A methionine lies near the middle of this site, a greasy side chain on a helix otherwise lined with polar and charged residues. Around it are lysines, an aspartate and exposed tyrosines, so a binder has to offer both apolar cover and well-placed polar partners. The target is a DUF4476 domain-containing protein from Deminuibacter soli, and the binder is a nanobody. Its residue numbers simply run along the chain shown, not along an antibody numbering scheme.

Target: MLIIFSSCTGKAKFDKTMWQTKDDMEYPYRNKMLNDLIKNYKLAGIRYTDLINLLGKPQFKDSSSIAYEVITRYDAIDPNYTKRLDFTFSGDSIITSFKIAEWKK

Starting binder: QVQLQESGGGLVQPGGSLRLSCAASGDFSSINYVGWYRQAPGHQRELVAVKTSSGSTIYTESVKGRFTISRDNARKMVYLQMNSLKPEDTAVYYCNAVRIIRGGTSYIGYSYWGQGTQVTVSS

This is the structural model for those sequences.
């Protein structure tokens, strides 16, 4: 009999500490839990400060947007793929939208 | 400081099983996450499995239902039970231990790595 199916094969649930964990130059767990985060958490319409409490420090920011690095893959030392989770917010500091942004070399 | 030594790799036929062991020395009680990564020739090292101190587990999709990570704190051991092995599982497998250091509003992982053990799945 295989190991109990539900404990071995389930999608990774979002975990705040694992999401915020940086190891060396990367975030090794974010991509595994991104789907659960997007599906099961209210992200648009919440306050900016509540988002920061949930996801921690963003890796990119400007006056009306922030972004979280989800995964970067490299060919040798040069990035050849990135995935980010991007947010925009209003002048009232309410998250207005989010998207998954991908880039390929 | 934690030091890790893997064992249990080897040559096995498709459909076979292996159990990898990782013996820790040093301050294992401070380790928050244990895990296994693998690297095949010409590929980047990839996460295979990770287990948190709360018992939550994450597996890469290609090994779900076939591999099981476990941790024995009393014996300072981490295991990877690998069943239904496929040629695509051929790689060097690395034990990983992560100590979480809380720095104010962030978490910094400090990783320890073993030297690796070869798993070869070939008919």
């Amino acid at each position: 009999m295989l190991i109990i199916f539900s404990s071995c094969t389930g999608k990774a649930k979002f975990d705040k500490t694992m999401w915020q964990t940086k190891d060396d130059m990367e975030y090794p767990y974010r991509n595994k839990m991104l789907n659960d985060l997007i599906k099961n958490y209210k992200l648009a319409g919440i306050r900016y400060t509540d988002l920061i409490n949930l996801l921690g420090k963003p890796q990119f920011k400007d006056s009306s947007s922030i972004a979280y690095e989800v995964i970067t893959r490299y060919d040798a030392i040069d990035p050849n793929y990135t995935k980010r989770l991007d947010f925009t917010f209003s002048g009232d500091s309410i998250i207005t939208s989010f998207k998954i942004a991908e880039w390929k070399k | 400081q934690v030091q890790l030594q893997e064992s249990g790799g080897g040559l096995v036929q498709p459909g076979g099983s292996l159990r990898l062991s990782c013996a820790a020395s040093g301050d294992f009680s401070s380790i928050n996450y244990v895990g296994w990564y693998r690297q095949a020739p010409g590929h980047q090292r990839e996460l295979v499995a990770v287990k948190t101190s709360s018992g939550s587990t994450i597996y890469t999709e290609s090994v779900k239902g076939r591999f099981t990570i476990s941790r024995d704190n009393a014996r300072k051991m981490v295991y990877l039970q690998m069943n239904s092995l496929k040629p695509e599982d051929t790689a060097v497998y690395y034990c990983n231990a992560v100590r979480i250091i809380r720095g104010g509003t962030s978490y910094i992982g400090y990783s320890y790595w073993g030297q690796g053990t070869q798993v070869t799945v070939s008919s």

Every structure and binding outcome described here comes from a computer model; none was measured in a laboratory.

The methionine is target M18. In the starting model, binder Y33, V50, T52 and I58 pack against it. Binder Y107 and G109, in CDR3, form backbone hydrogen bonds with target K22, while the side chain of binder S111 hydrogen-bonds to target D23. Each trial begins from the running best, and a variant replaces it only when its predicted binding is better.

Trial 1 makes the substitution V98S in CDR3. With V98S, the predicted hold of the binder on the target loosens greatly, and the starting design remains the running best. V98 has only slight contact with target D23 and Y29, and the model finds no reliable placement for S98. Serine is smaller and more polar than valine, but such weak contacts do not explain so large a loss.

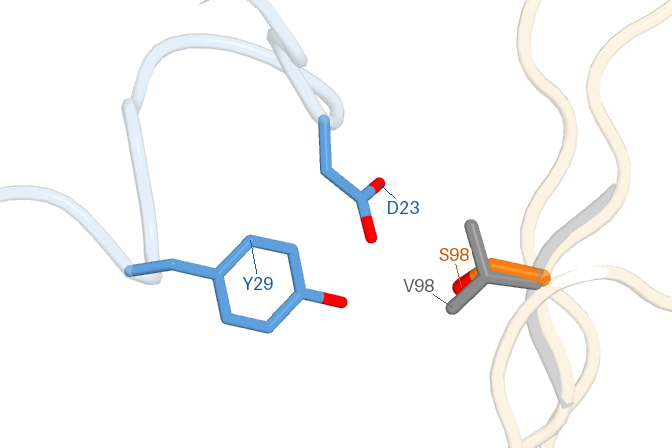
Close-up of V98S, laid onto the earlier design's pose, with the old side chain gray, the new one orange and target residues D23 and Y29 blue. Here and below, any dashes link polar atoms that lie close in one sampled model; a bond that most other predictions lack is treated as absent in the text.

Trial 2 pairs Y59G in CDR2 with G109L in CDR3. Entry for Y59G and G109L: relative to the running best, predicted binding deteriorates sharply, and the pair is dropped. Y59 has no steady target contact, whereas G109 forms a backbone hydrogen bond with target K22. Leucine's bulk may disturb that close approach, though the pair cannot show which substitution matters.

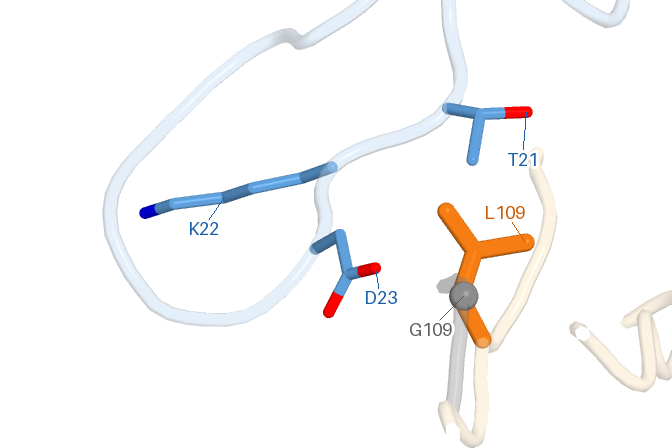
Close-up of G109L, laid onto the earlier design's pose, with target residues T21, K22 and D23.

Trial 3 combines I58W in CDR2 with Y107S in CDR3. Carrying I58W and Y107S, the binder forms a predicted interaction with the target that is far weaker than that of the running best, which stands. I58 packs on target A12, M18 and K32; Y107 packs on target T17 and Q20. Tryptophan may be too large for the first spot and serine too small for the second, but the two effects are not separated.

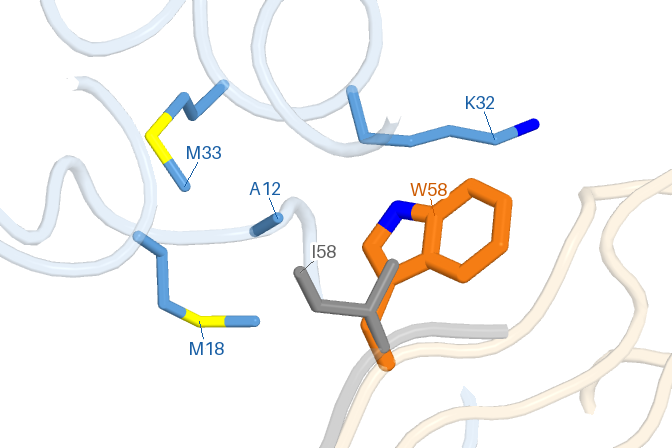
Close-up of I58W, laid onto the earlier design's pose, with target residues A12, M18, K32 and M33.

Trial 4 returns to the same two positions with I58G and Y107L. When they are introduced together, the complex with the target is predicted to be much weaker, and neither is kept. Glycine has no side chain with which to cover target M18, and leucine, though apolar, lacks the aromatic ring that Y107 lays against target T17 and Q20. Either loss could contribute.

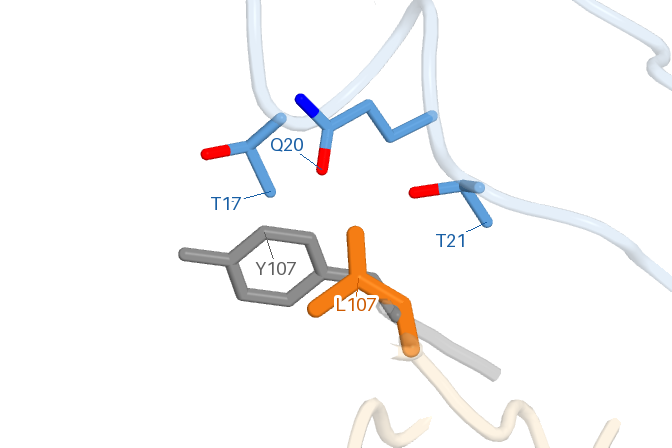
Close-up of Y107L, laid onto the earlier design's pose, with target residues T17, Q20 and T21.

Trial 5 makes G109S and S111P, both in CDR3. The double variant is built from the running best; toward the target, it is predicted to be by far the weaker binder, and the running best is unchanged. G109 has its backbone bond with target K22, and S111 its side-chain bond to target D23. Proline has no polar side chain to replace the latter, a plausible part of the loss.

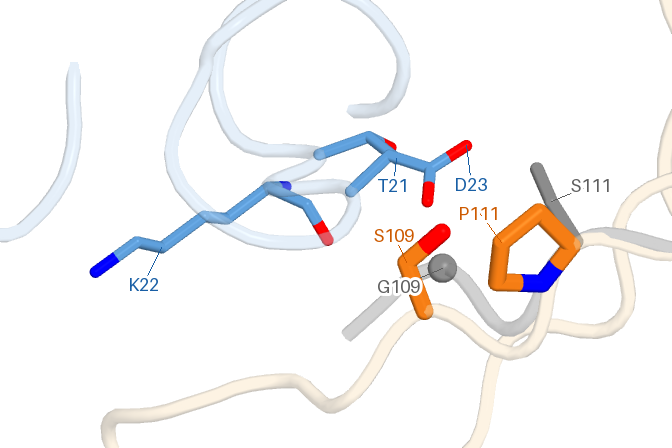
Close-up of G109S and S111P, laid onto the earlier design's pose, with target residues T21, K22 and D23.

Trial 6 joins Y33L in CDR1 to Y107I in CDR3. With Y33L and Y107I, the binder's predicted hold on the target loosens greatly, so both are discarded. Y33 packs on target M18, T21 and Y29, and its side chain hydrogen-bonds to the backbone of M18. Leucine and isoleucine remain apolar but give up both ring and hydroxyl, which may be costly at one position or both.

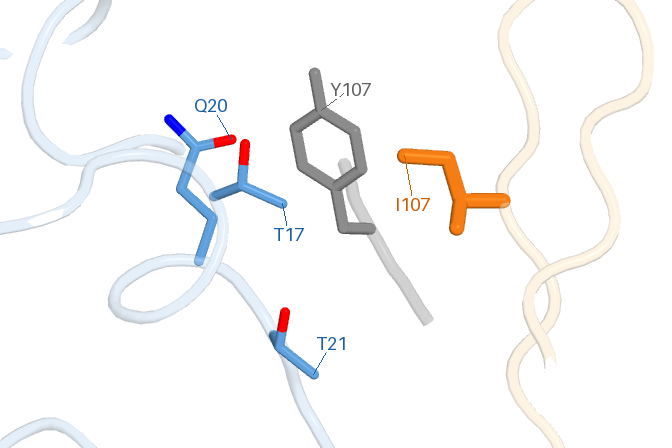
Close-up of Y107I, laid onto the earlier design's pose, with target residues T17, Q20 and T21.

Trial 7 makes Y107N and G109T. Entry for Y107N and G109T: relative to the running best, predicted binding deteriorates severely, and the design carried forward is still the starting one. Asparagine is polar but much smaller than tyrosine, so it probably covers target T17 and Q20 less well. Threonine also adds bulk beside target K22, and the trial cannot apportion the blame.

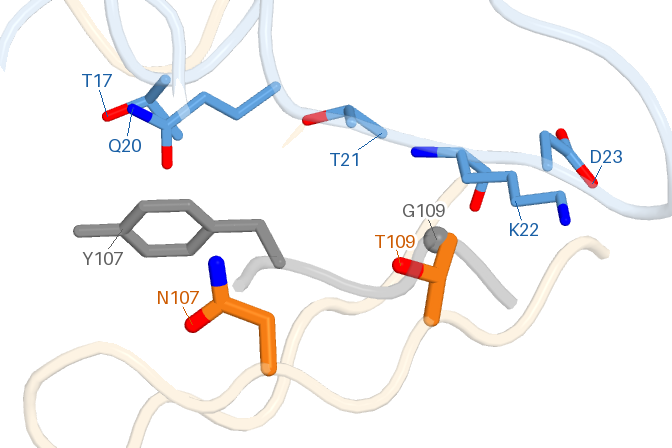
Close-up of Y107N and G109T, laid onto the earlier design's pose, with target residues T17, Q20, T21, K22 and D23.

Trial 8 makes the single substitution Y59E in CDR2. Carrying Y59E, the binder forms a predicted interaction with the target that is far weaker than that of the running best, and the change is not kept. Since Y59 makes no steady contact with the target, the interface does not explain this. The tyrosine may instead support the binder's own fold, where a charged side chain would fit poorly.

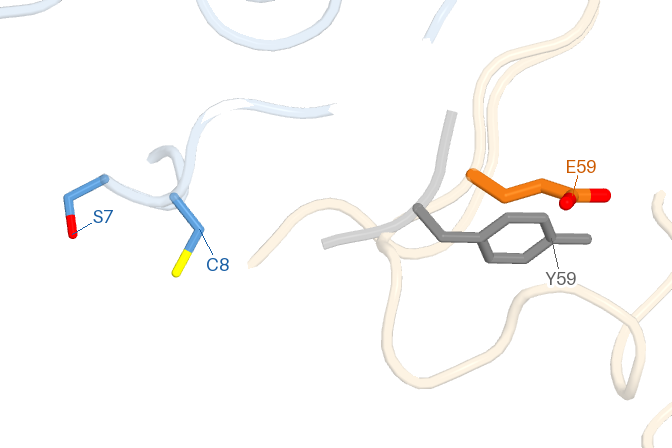
Close-up of Y59E, with target residues S7 and C8.

Trial 9 combines Y59A with G109L. When these are introduced, the complex with the target is predicted to be much weaker, and the running best again stands. Alanine removes the tyrosine's ring without adding charge, while leucine puts bulk where G109 meets target K22. The result is compatible with a need for either original residue, but isolates neither.

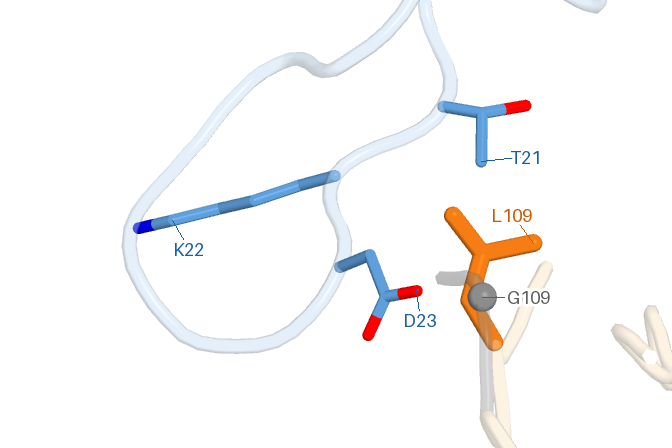
Close-up of G109L, laid onto the earlier design's pose, with target residues T21, K22 and D23.

Trial 10 makes Y107F and S111N. This variant, too, is built from the running best; toward the target, it is predicted to be much the weaker binder, and it is set aside. Phenylalanine keeps the ring and loses only the hydroxyl, for which the earlier model shows no hydrogen bond to the target. Asparagine stays polar opposite target D23. The known contacts therefore leave the size of the loss unexplained.

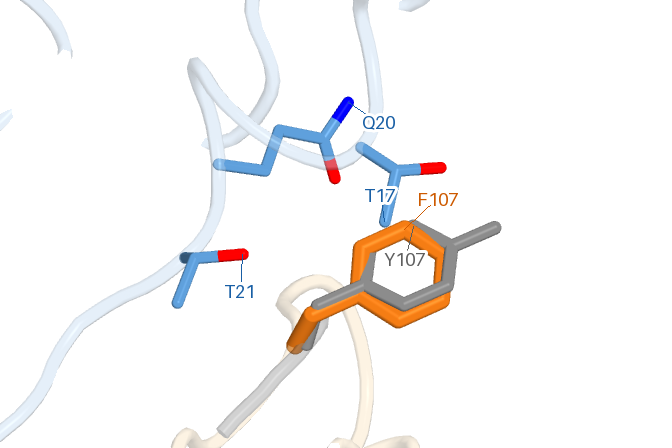
Close-up of Y107F, with target residues T17, Q20 and T21.

Trial 11 pairs T52S in CDR2 with S106D in CDR3. With T52S and S106D, the predicted hold of the binder on the target tightens, and this variant becomes the running best. S52 touches target M18 more lightly than T52 did. D106 lies near target Q20, Y27 and K57, where its negative charge may suit the lysine. Elsewhere, binder S56 gains a hydrogen bond to target D15, Y33 gains one to the backbone of target T17, and I58 reaches target Y29, while I100 loses its packing on target T21. The credit belongs to the pair.

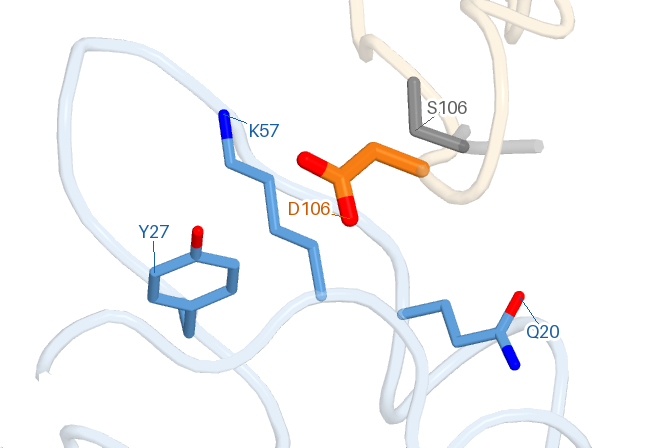
Close-up of S106D, with target residues Q20, Y27 and K57.

Trial 12 makes S52G in CDR2 and I108T in CDR3. Entry for S52G and I108T: relative to the running best, predicted binding deteriorates greatly, and the trial 11 design is retained. S52 only grazes target M18, and I108 only grazes target K22. Glycine may loosen the CDR2 loop, but these faint contacts do not account for the result.

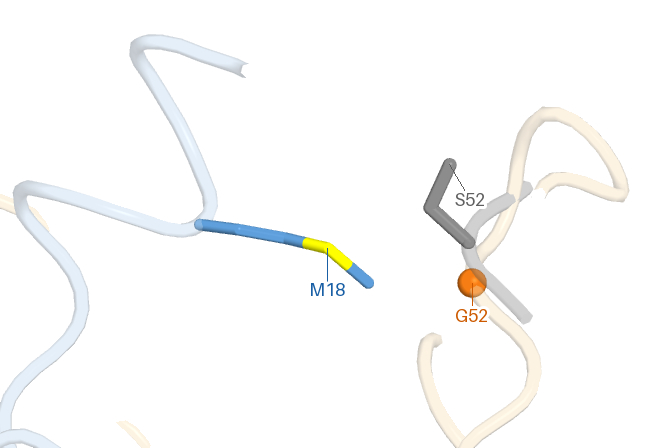
Close-up of S52G, with target residue M18.

Trial 13 makes T57Y in CDR2 and S111Y in CDR3. Carrying T57Y and S111Y, the binder forms a predicted interaction with the target that is stronger than that of the running best, and it takes over that role. Residue 57 touches target A12 only slightly before and after. Y111 exchanges the serine's hydrogen bond to target D23 for packing on D23 and a hydrogen bond to target Y29. Its larger, aromatic yet polar side chain may help, though the pair is untested apart. Binder D106 also gains a hydrogen bond to target Y27, while Y33 loses its bond to the T17 backbone.

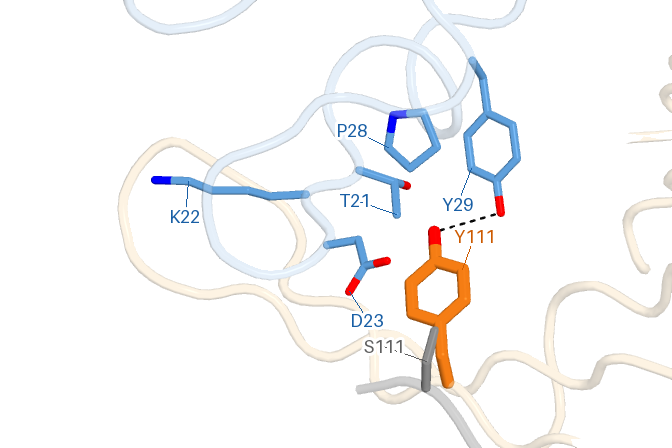
Close-up of S111Y, with target residues T21, K22, D23, P28 and Y29.

Trial 14 combines S56D in CDR2 with G109I in CDR3. When they are introduced, the complex with the target is predicted to be much weaker, and the trial 13 design stays in place. S56 packs on and hydrogen-bonds to target D15. An aspartate there would set one negative charge against another, a likely penalty, but isoleucine's bulk at 109 may matter as well.

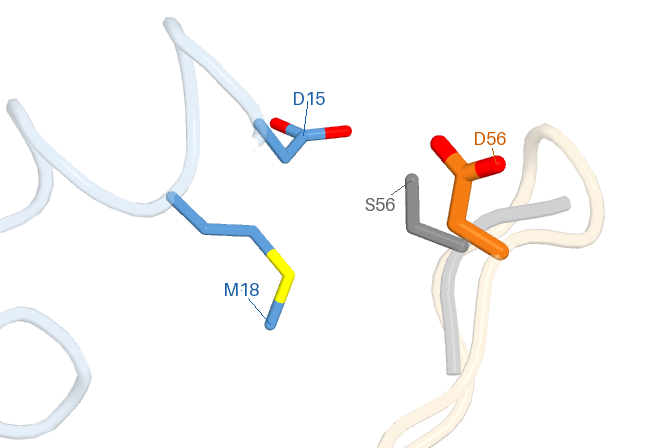
Close-up of S56D, laid onto the earlier design's pose, with target residues D15 and M18.

Trial 15 makes Y33D in CDR1 and I108P in CDR3. Built from the running best, the variant is predicted to be far the weaker binder toward the target, and it goes no further. Y33 now packs on target M18, T21 and Y29 and hydrogen-bonds to T21. Aspartate is charged and has no ring to cover the methionine, while proline may stiffen CDR3 beside Y107 and G109. Either could do harm.

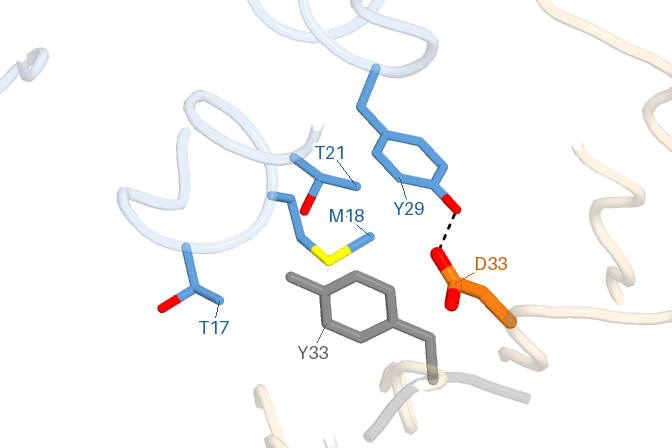
Close-up of Y33D, with target residues T17, M18, T21 and Y29.

Trial 16 makes T105Q alone, in CDR3. With T105Q, the predicted hold of the binder on the target tightens, and the variant becomes the running best. T105 packs on target K57; Q105 packs on both G56 and K57, and its backbone forms a hydrogen bond with the backbone of K57. Glutamine's longer side chain plausibly accounts for the wider contact, and here no second substitution clouds the reading.

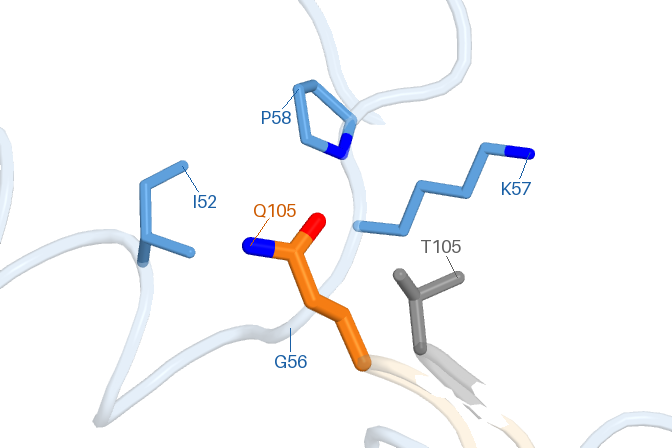
Close-up of T105Q, with target residues I52, G56, K57 and P58.

Trial 17 makes S52Y alone, in CDR2. Entry for S52Y: relative to the running best, predicted binding deteriorates greatly, and the substitution is rejected. S52 makes only light contact with target D15 and M18. Tyrosine is far larger, and the likeliest reading is that this close-set position lacks room for it.

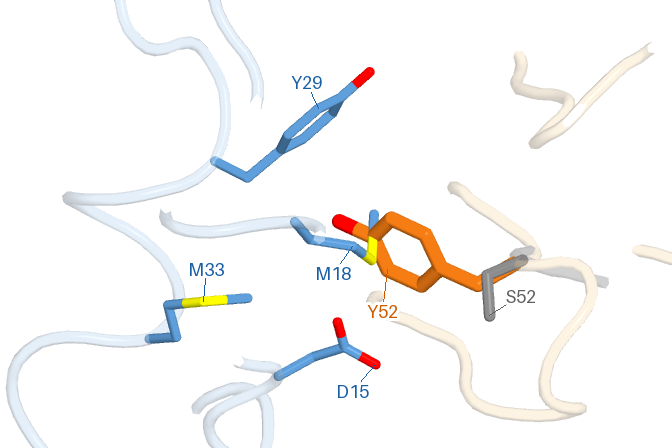
Close-up of S52Y, laid onto the earlier design's pose, with target residues D15, M18, Y29 and M33.

The overall best is therefore the trial 16 design, which carries T52S, T57Y, T105Q, S106D and S111Y and is predicted to bind far better than the starting design.

Final binder: QVQLQESGGGLVQPGGSLRLSCAASGDFSSINYVGWYRQAPGHQRELVAVKSSSGSYIYTESVKGRFTISRDNARKMVYLQMNSLKPEDTAVYYCNAVRIIRGGQDYIGYYYWGQGTQVTVSS

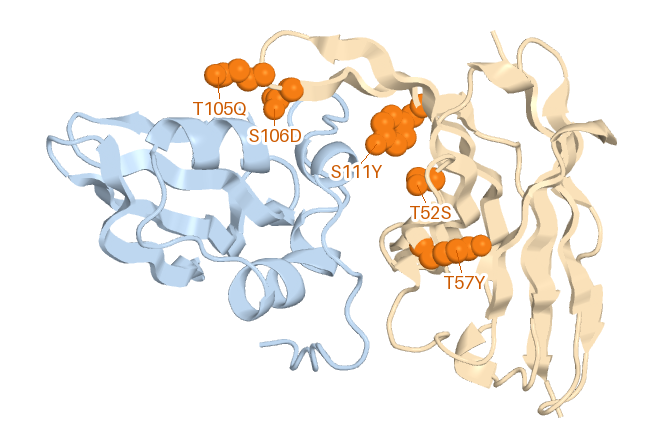
The whole final complex, with the target pale blue, the binder pale orange and the side chains that differ from the start shown as orange spheres.

What this target wants, as far as the predictions show, is apolar and aromatic cover over M18, with polar partners around it. Binder Y33, V50 and I58 supply that cover. The predictions favor keeping an aromatic residue at 33 and a mid-sized apolar one at 58, although every replacement tried there came with a second substitution. Position 52 favors a small side chain: serine is accepted, tyrosine alone is not, and glycine fails only in company.

In CDR3, the predictions favor tyrosine at 107, against target T17, Q20 and T21, and glycine at 109, beside target K22. All the replacements tried at these two positions fail, but always in pairs, so the case is consistent without being proven. Tyrosine at 111 appears to suit target D23 and Y29, and aspartate at 106 suits Y27 and K57; each arrived with a partner. Glutamine at 105, reaching G56 and K57, has the clearest support because it was tested alone.

The predictions advise against an acid at 56, facing target D15, though that too was tested only in a pair. They also favor leaving V98 and Y59 alone: single substitutions at each are predicted to be very costly, even though neither residue makes much contact with the target. A residue can matter to binding without touching its partner, perhaps by holding the loops in shape.